The helix-turn-helix (HTH) arsR-type domain-containing protein from Actinomycetota posed a mixed chemical problem. The site centered on a helix bearing lysines, a histidine and small hydroxyl groups, with aromatic rings and arginines nearby. A binder had to cover nonpolar surface there while giving polar groups partners in place of water.

Target sequence: MSIKPVVTQNTTAMTPGSDEGTFPTGPVAGVQQLLVALADPVRLEMVRRLRNTGVPMACAQLYDGINKSTATHHFKTLREAGITERLVIDGQTHQRLRADEVDAAVPGLLDSIVDSANREATARVGS

Starting binder, a 65-residue minibinder: QEITDDELYEETLHEFEEMGIGREFKRFMSREDFKEFLEKTDAGSAWDEAAIFLRRKIAEERAAQ

Here is the predicted structure of the unmutated complex.
């Protein structure tokens, strides 16, 4: 049973927070907070991309056309809700969707929402 | 819809206040320090890097007492 994703590599930047006293991602939030976290078009798209790929994604792959402060806010909101967690892979920050954890907390929620978001994305010209 | 650096600072301060370290955040991470921090970190890691910095400064302060 794997309990960890890909082993991270240190670059000239900081190592993963194992030795720095980080604030780890908490448990998956209650359903109301989950709904609030997903009720934004940018955050919903981030989650849709993560669910569809099924693997951690570099942060830059998860947003387009917004400034860094806005993107930072969105990543923070998803992390506070327990929907995503941060990983460092090859010295680059990635986001991992905590799909199994969210499903354990609210069965069926994530897949229902992502399926609907996928149908909406298919109905429009590609973004 | 868009947030400014100042708005993100206030949001982050309120979050750290709810965690009980808002005074430490204001003391060790001024508004200008936070903006510089955002410029130097990528969007996905900025909050975590700020949290790491604060935990280190708090630990250093406690060890000096």
């Amino acid at each position: 049973m794997s309990i960890k994703p890909v082993v991270t590599q240190n670059t000239t930047a900081m190592t993963p927070g194992s030795d720095e006293g980080t604030f780890p991602t908490g448990p998956v939030a209650g359903v109301q907070q989950l709904l609030v976290a997903l009720a934004d078009p940018v955050r919903l798209e981030m989650v849709r991309r993560l669910r569809n790929t099924g693997v951690p994604m570099a942060c830059a792959q998860l947003y387009d056309g917004i400034n860094k402060s806005t993107a930072t806010h969105h990543f923070k909101t998803l992390r506070e809700a327990g929907i995503t967690e941060r990983l460092v892979i090859d010295g680059q920050t990635h986001q991992r969707l905590r799909a199994d954890e969210v499903d354990a907390a609210v069965p069926g929620l994530l897949d229902s929402i992502v399926d609907s978001a996928n149908r909406e994305a298919t109905a429009r010209v590609g973004s | 819809q868009e947030i400014t650096d100042d708005e993100l600072y206030e949001e982050t301060l309120h979050e750290f206040e709810e965690m009980g370290i808002g005074r430490e955040f204001k003391r060790f991470m001024s508004r200008e320090d936070f903006k510089e921090f955002l410029e130097k970190t990528d969007a996905g890691s900025a909050w975590d890097e700020a949290a790491i910095f604060l935990r280190r400064k708090i630990a250093e302060e406690r060890a000096a007492q």

Every structure, and every verdict on whether binding rose, fell or held, came from computation rather than measurement. Each step changed the binder, starting from the best design so far, and was compared with that design.

## Step 1: Ala43→Phe

Ala43, in a binder loop, lay against target Tyr63, Ala71 and Phe75, and its backbone hydrogen-bonded to Thr72. With phenylalanine there, predicted affinity fell. The binder shifted, and the ring met target Ala60, Tyr63 and Lys68 without the backbone bond. It was probably too large for the original space.

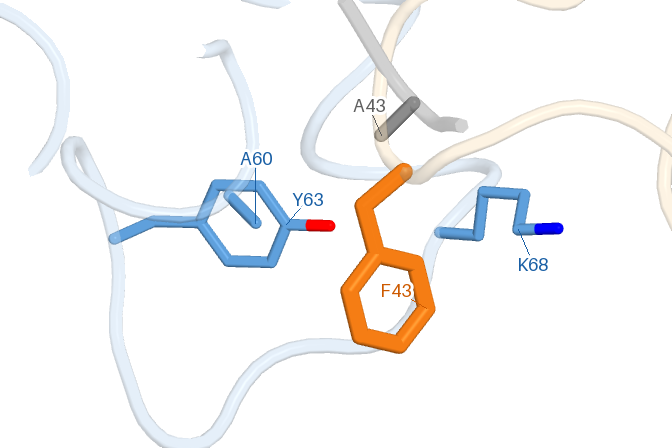
Ala43→Phe near target Ala60, Tyr63 and Lys68, with the old binder laid onto the new pose (old side chain gray, new orange, target residues blue). Throughout, dashed lines are the polar contacts of just the one model drawn; the text follows the consensus of the predictions, so the two can differ.

## Step 2: Leu38→Met

Leu38, in helix 3, made a backbone hydrogen bond to target Lys68. Methionine left predicted affinity about level and was not adopted. It kept the bond and added contact with target Lys68 and Ser69, evidently to little effect.

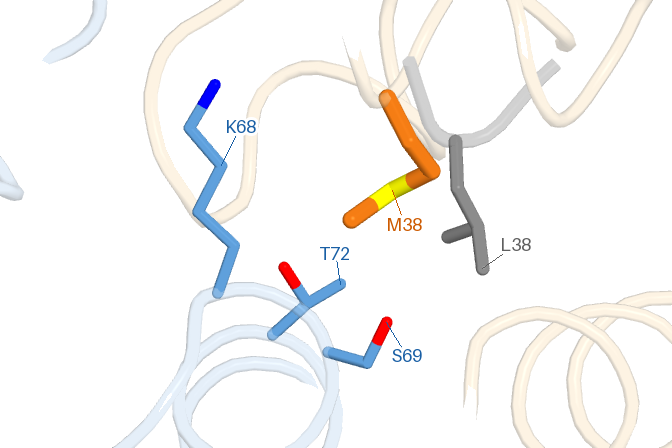
Leu38→Met beside target Lys68, Ser69 and Thr72.

## Step 3: Glu11→Gln and Leu38→Phe

Glu11, in helix 1, rested against target His73 and Lys76, hydrogen-bonding to the former and forming a salt bridge with the latter. Leu38 had its backbone bond to target Lys68. The calculation disfavored the pair. Phe38 gained contact with target Lys68, Ser69 and Thr72, but Gln11 kept only the hydrogen bond, and binder Leu8 left His73. Losing the charge was a plausible cause, though neither change was isolated.

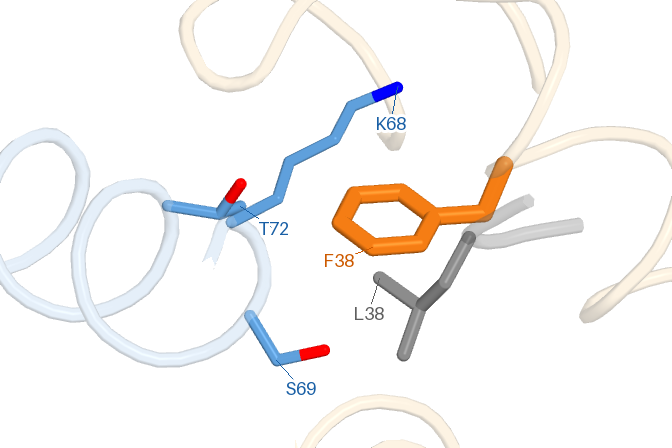
Leu38→Phe with target Lys68, Ser69 and Thr72.

## Step 4: Asp42→Thr

Loop residue Asp42 only grazed target Cys59, Lys68 and Thr93. The threonine variant was predicted to bind worse and could not be placed reliably. Such light contacts did not explain this; aspartate may have supported the loop's shape.

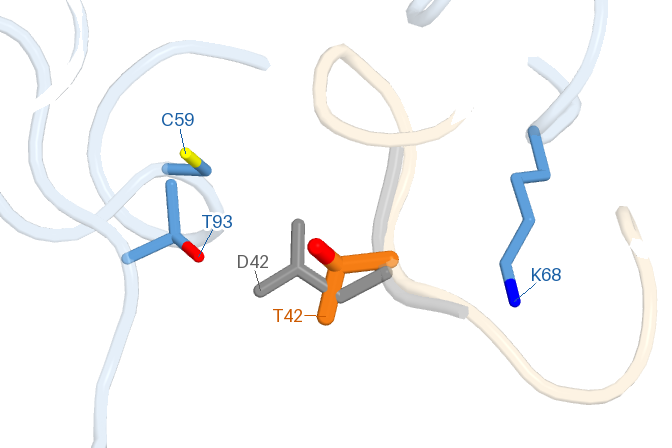
Asp42→Thr near target Cys59, Lys68 and Thr93, with the variant laid onto the earlier design's pose.

## Step 5: Glu11→Asp

Glu11 spanned target His73 and Lys76. Shortening it by a methylene group was expected to hurt. Asp11 held no lasting contact with the target despite having the same charge, suggesting that reach mattered here.

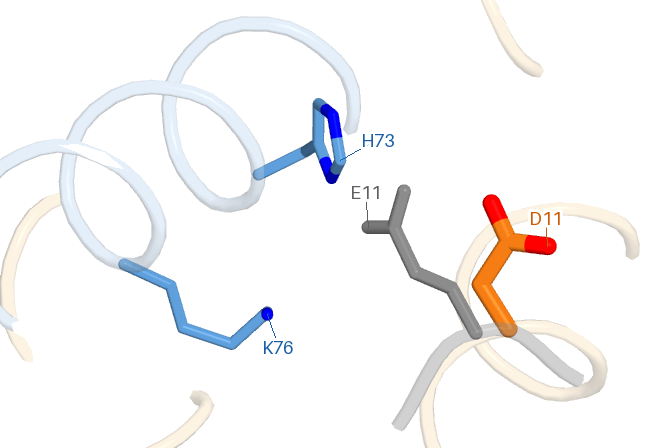
Glu11→Asp opposite target His73 and Lys76.

## Step 6: Ile3→Gln and Ile52→Leu

Ile3, in the opening loop, covered target Thr70 and His73 and made backbone hydrogen bonds to Asn67 and Thr70. Ile52, in helix 4, had no regular target partner. The variant was inferior by the score, and its position on the target was uncertain. A polar amide may have covered Ile3's patch poorly, but Leu52 could have contributed.

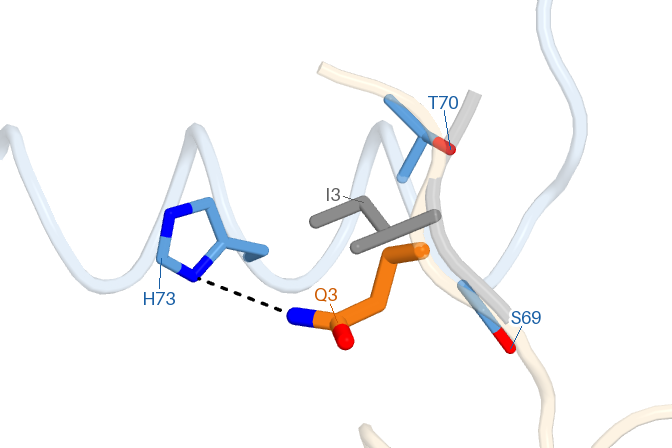
Ile3→Gln near target Ser69, Thr70 and His73.

## Step 7: Glu15→Asp

Glu15, in helix 1, leaned on target Lys76 and formed a salt bridge with it, close to the like charge of target Glu80. Predicted affinity rose with aspartate, and this became the best design so far. Asp15 kept the bridge and remained near Glu80. Elsewhere, binder Ala43 reached target Lys68, and binder Glu49 paired with target Arg86. The shorter acid may have let the binder settle more comfortably.

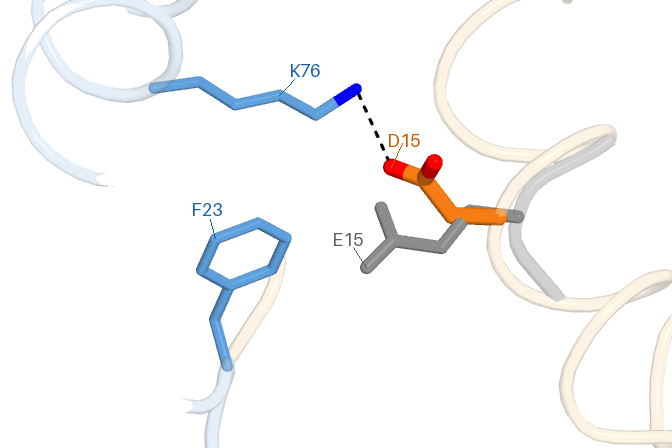
Glu15→Asp with target Phe23 and Lys76, the old binder laid onto the new pose.

## Step 8: Glu39→Gln and Gly44→His

Glu39, in helix 3, bonded through its backbone to target Lys68. Loop residue Gly44 skimmed target Cys59, Phe75, Arg79, Arg86, Thr93 and Gln95. The pair was predicted to bind far worse. His44 pressed against target Cys59, Tyr63 and Phe75 and hydrogen-bonded to Tyr63, but the binder moved. Gln39 lost its contact, and the bonds from binder Glu11 to target Lys76 and binder Ser45 to target Thr93 broke. Crowding at position 44 seemed likely, though it was not tested alone.

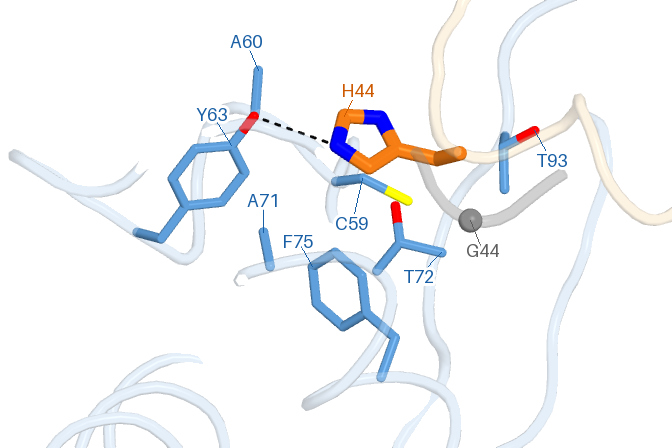
Gly44→His among target Cys59, Ala60, Tyr63, Ala71, Thr72, Phe75 and Thr93.

## Step 9: Asp5→Ser and Glu39→Ser

Asp5, in helix 1, hydrogen-bonded to target Ser69, and Glu39's backbone to target Lys68. The calculation was essentially indifferent to the serines, which were not kept. Ser5 only brushed Ser69, while Ser39 preserved the backbone bond. Binder Asp42 gained contact with target Cys59, and binder Glu49 lost its salt bridge. Neither replaced acid appeared essential.

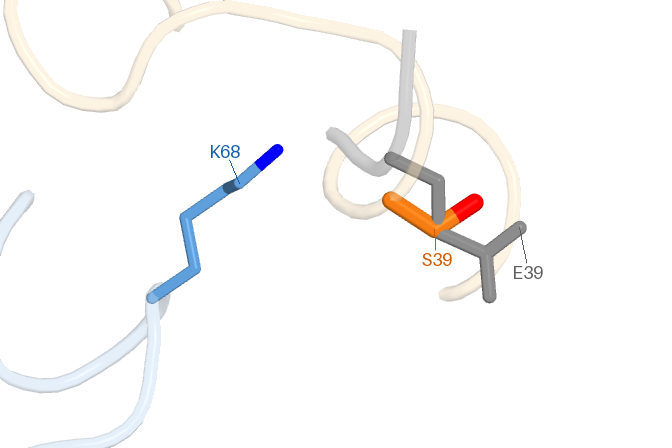
Glu39→Ser beside target Lys68.

## Step 10: Ile3→Thr and Asp5→Asn

Ile3 covered target Thr70 and His73, with backbone bonds to Asn67 and Thr70; Asp5 bonded to target Ser69. Together the changes lowered predicted affinity. Asn5 kept its bond and Thr3 retained most contacts, but the bond to Asn67 and binder Glu49's salt bridge disappeared. As in step 6, a polar residue at position 3 was suspect, without being isolated.

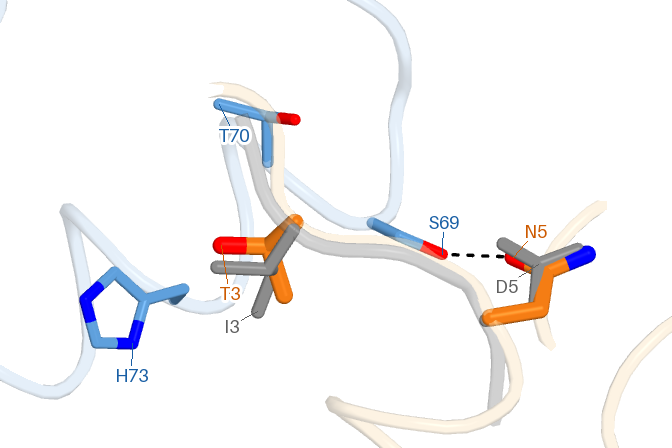
Ile3→Thr and Asp5→Asn with target Ser69, Thr70 and His73.

## Step 11: Leu8→Ser and Ser45→Glu

Leu8, in helix 1, lay over target Ser69 and Thr72. Loop residue Ser45 hydrogen-bonded to target Arg86 and Thr93. This combination was disfavored by the calculation. Ser8 reached only Ser69, and Glu45 touched Thr93 without either hydrogen bond. The binder shifted, and its Glu11, Asp48 and Glu49 lost salt bridges to target Lys76, Arg79 and Arg86, respectively. Reduced nonpolar cover and a longer loop side chain could each have been responsible.

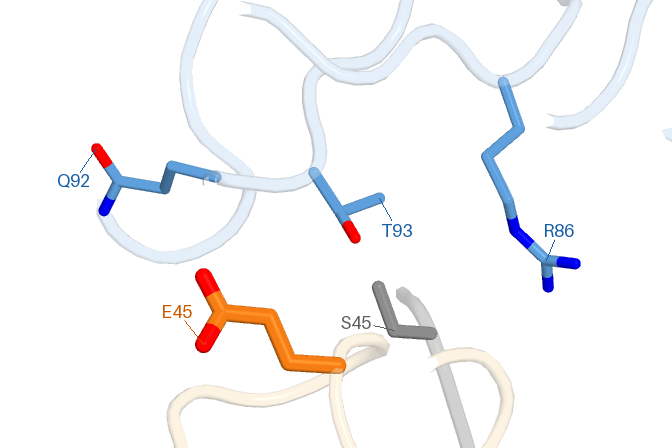
Ser45→Glu near target Arg86, Gln92 and Thr93.

## Step 12: Leu8→Phe and Met19→Asn

Leu8 contacted target Ser69 and Thr72, while Met19, also in helix 1, had no consistent partner in this design. Predicted affinity dropped. Phe8 added target His73 and Asn19 stayed unengaged. The binder moved, gaining contacts elsewhere but losing the bond from its Ser45 to target Thr93. The ring may have displaced it, although the contacts gave no clear explanation.

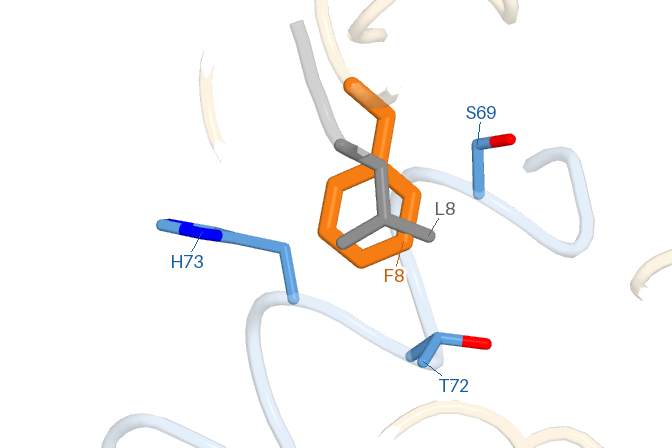
Leu8→Phe against target Ser69, Thr72 and His73.

## Step 13: Glu11→Asp and Trp47→His

Glu11 engaged target His73 and Lys76, and Trp47, in helix 4, rested on target Thr22 and Phe23. The changes were expected to hurt binding. Asp11 scarcely reached its partners, His47 traded tryptophan's contacts for Lys76, and binder Ala43 left target Lys68. Since Asp11 alone had been disfavored in step 5, histidine's share remained unclear.

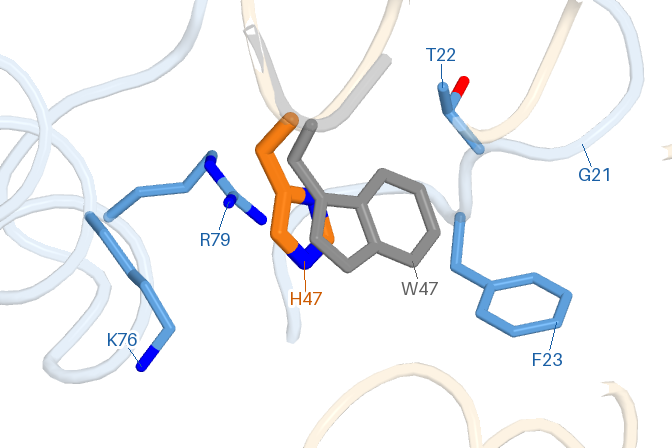
Trp47→His with target Gly21, Thr22, Phe23, Lys76 and Arg79.

## Step 14: Thr41→Val and Ile52→Ala

Loop residue Thr41 made a backbone hydrogen bond to target Lys68, and Ile52 lightly touched target Glu20. The variant was superior by the score, and both changes were carried forward. Val41 kept the bond, while Ala52 made no lasting contact. In a shifted pose, binder Asp42 met target Cys59, Ala43 left target Tyr63 and Lys68, and Glu49 lost its salt bridge. These contacts did not account for the gain.

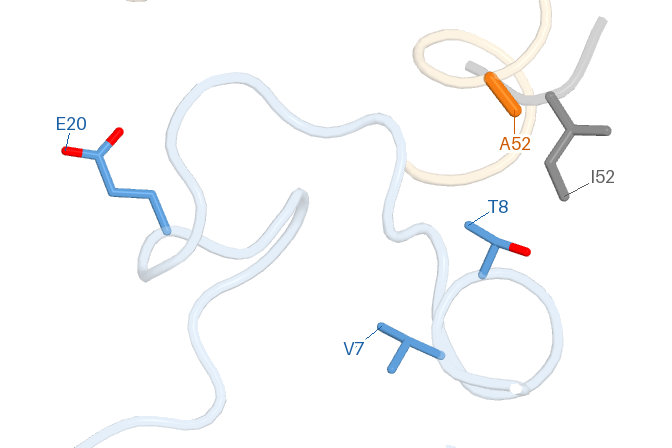
Ile52→Ala near target Val7, Thr8 and Glu20.

## Step 15: Glu11→Asn and Val41→Gln

Glu11 still held target His73 and Lys76, and Val41's backbone held target Lys68. Predicted affinity fell steeply. Gln41 preserved its bond, but Asn11 only grazed His73. Binder Asp42 and Ser45 both lost their hold on target Thr93, although Ala43 regained target Tyr63. Asparagine lacked both glutamate's charge and its length, a likely cause, though Gln41 may have added to the loss.

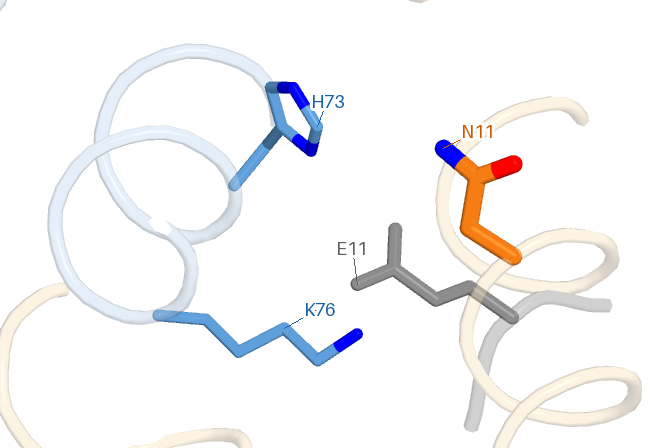
Glu11→Asn opposite target His73 and Lys76.

## Step 16: Trp47→Tyr and Arg62→Glu

Trp47 now lay against target Phe23 and Lys76. Arg62, farther along helix 4, had no steady contact. The calculation favored the pair, making it the best design so far. Tyr47 kept both partners and added target Thr72, and binder Asp15 drew against Lys76. Glu62 remained unengaged. Tyrosine may have fitted better, or the added negative charge may have suited this basic site.

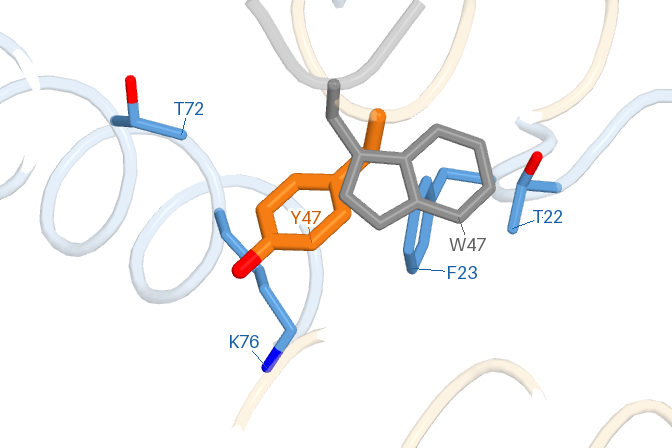
Trp47→Tyr among target Thr22, Phe23, Thr72 and Lys76.

## Step 17: Phe37→Lys and Ala43→Val

Phe37, in helix 3, had no regular target contact; Ala43 nestled against target Ala71 and Phe75. The variant was predicted to bind much worse, and no dependable placement emerged. Valine may have crowded the space, as phenylalanine seemed to in step 1. Replacing an aromatic ring with lysine could also have disturbed the binder's fold.

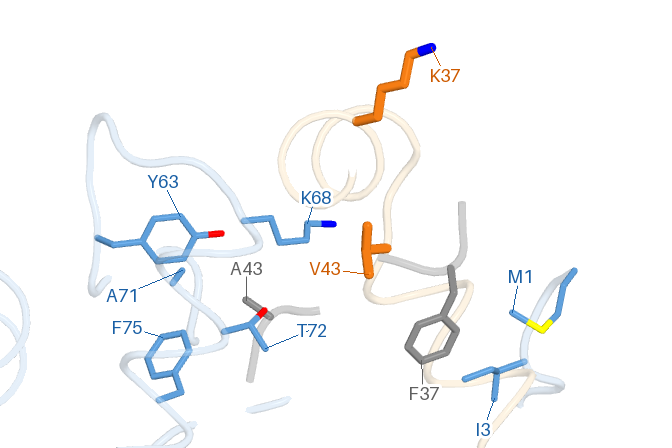
Ala43→Val and Phe37→Lys with target Met1, Ile3, Tyr63, Lys68, Ala71, Thr72 and Phe75, the variant laid onto the earlier design's pose.

## Step 18: Thr12→Ile and Ala46→Ile

Thr12, in helix 1, had no persistent target contact, and Ala46, in helix 4, just reached target Thr72. Predicted affinity rose, and both isoleucines were retained. Ile46 settled against Thr72, while Ile12 still had no target partner. The pose shifted: binder Ala43 regained target Lys68, Leu8 left target His73, Asp15 eased off target Lys76, and Glu39 lost its backbone bond. Covering threonine's methyl group may have helped, as might better packing within the binder.

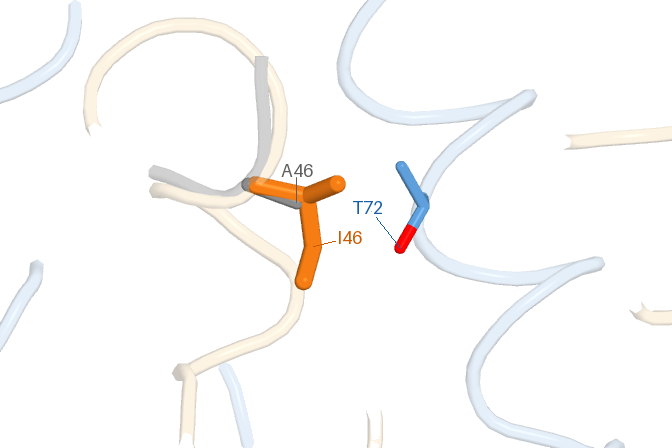
Ala46→Ile beside target Thr72, with the old binder laid onto the new pose.

## Step 19: Thr4→Ser

Thr4, in the opening loop, made glancing contact with target Ser69. Serine was about equal by the score and was not adopted. It touched Ser69 just as lightly, so the missing methyl group apparently mattered little.

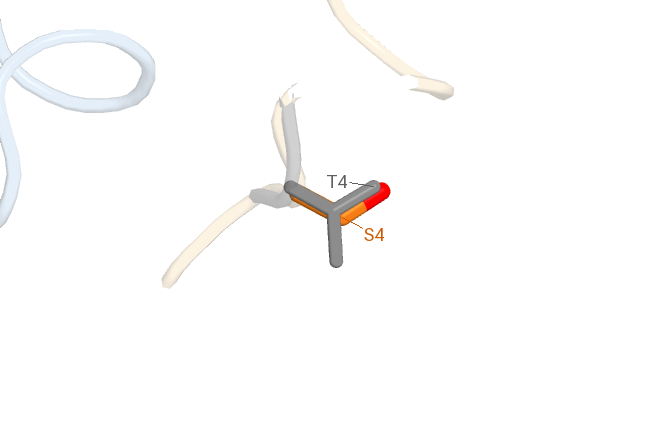
Thr4→Ser, with no target residue close enough to be drawn.

## What the predictions favored

The best design overall came from step 18 and carried Thr12→Ile, Glu15→Asp, Thr41→Val, Ala46→Ile, Trp47→Tyr, Ile52→Ala and Arg62→Glu. It was predicted to bind far better than the start, with a confidently modelled interface.

Final binder: QEITDDELYEEILHDFEEMGIGREFKRFMSREDFKEFLEKVDAGSIYDEAAAFLRRKIAEEEAAQ

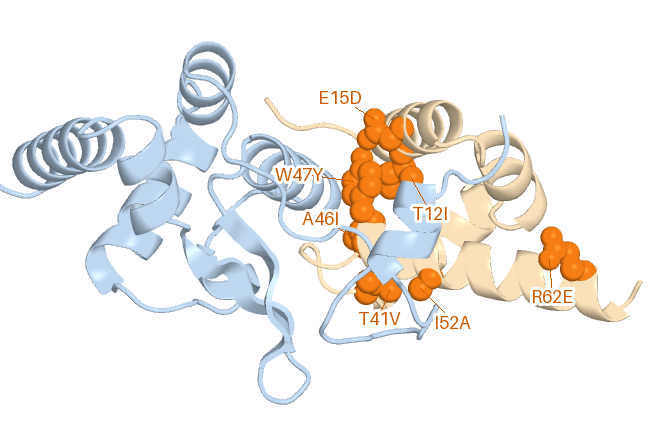
The final complex, with the target pale blue, the binder pale orange and side chains that differ from the start as orange spheres.

The predictions favored acids of the right length facing the target's basic residues. Binder position 11 needed glutamate to span target His73 and Lys76, whereas position 15 did better with aspartate beside Lys76. Binder Asp48 paired with target Arg79 and Arg86.

Around these charges, the favored design placed nonpolar bulk: binder Ile3 over target Thr70 and His73, Leu8 and Ile46 against target Thr72, and Tyr47 across target Phe23, Thr72 and Lys76. Evidence for these came from paired changes. Binder positions 38 and 41 held target Lys68 through backbone bonds that survived different side chains.

The loop from binder Asp42 to Ser45 fared best unaltered, with small residues at 43 and 44 near target Phe75 and serine bonding to target Arg86 and Thr93. The calculations argued against enlarging those small residues, replacing Asp42 with threonine, shortening or neutralizing Glu11, or making position 3 polar. Extra contacts from a larger side chain were, by themselves, no assurance of higher predicted affinity.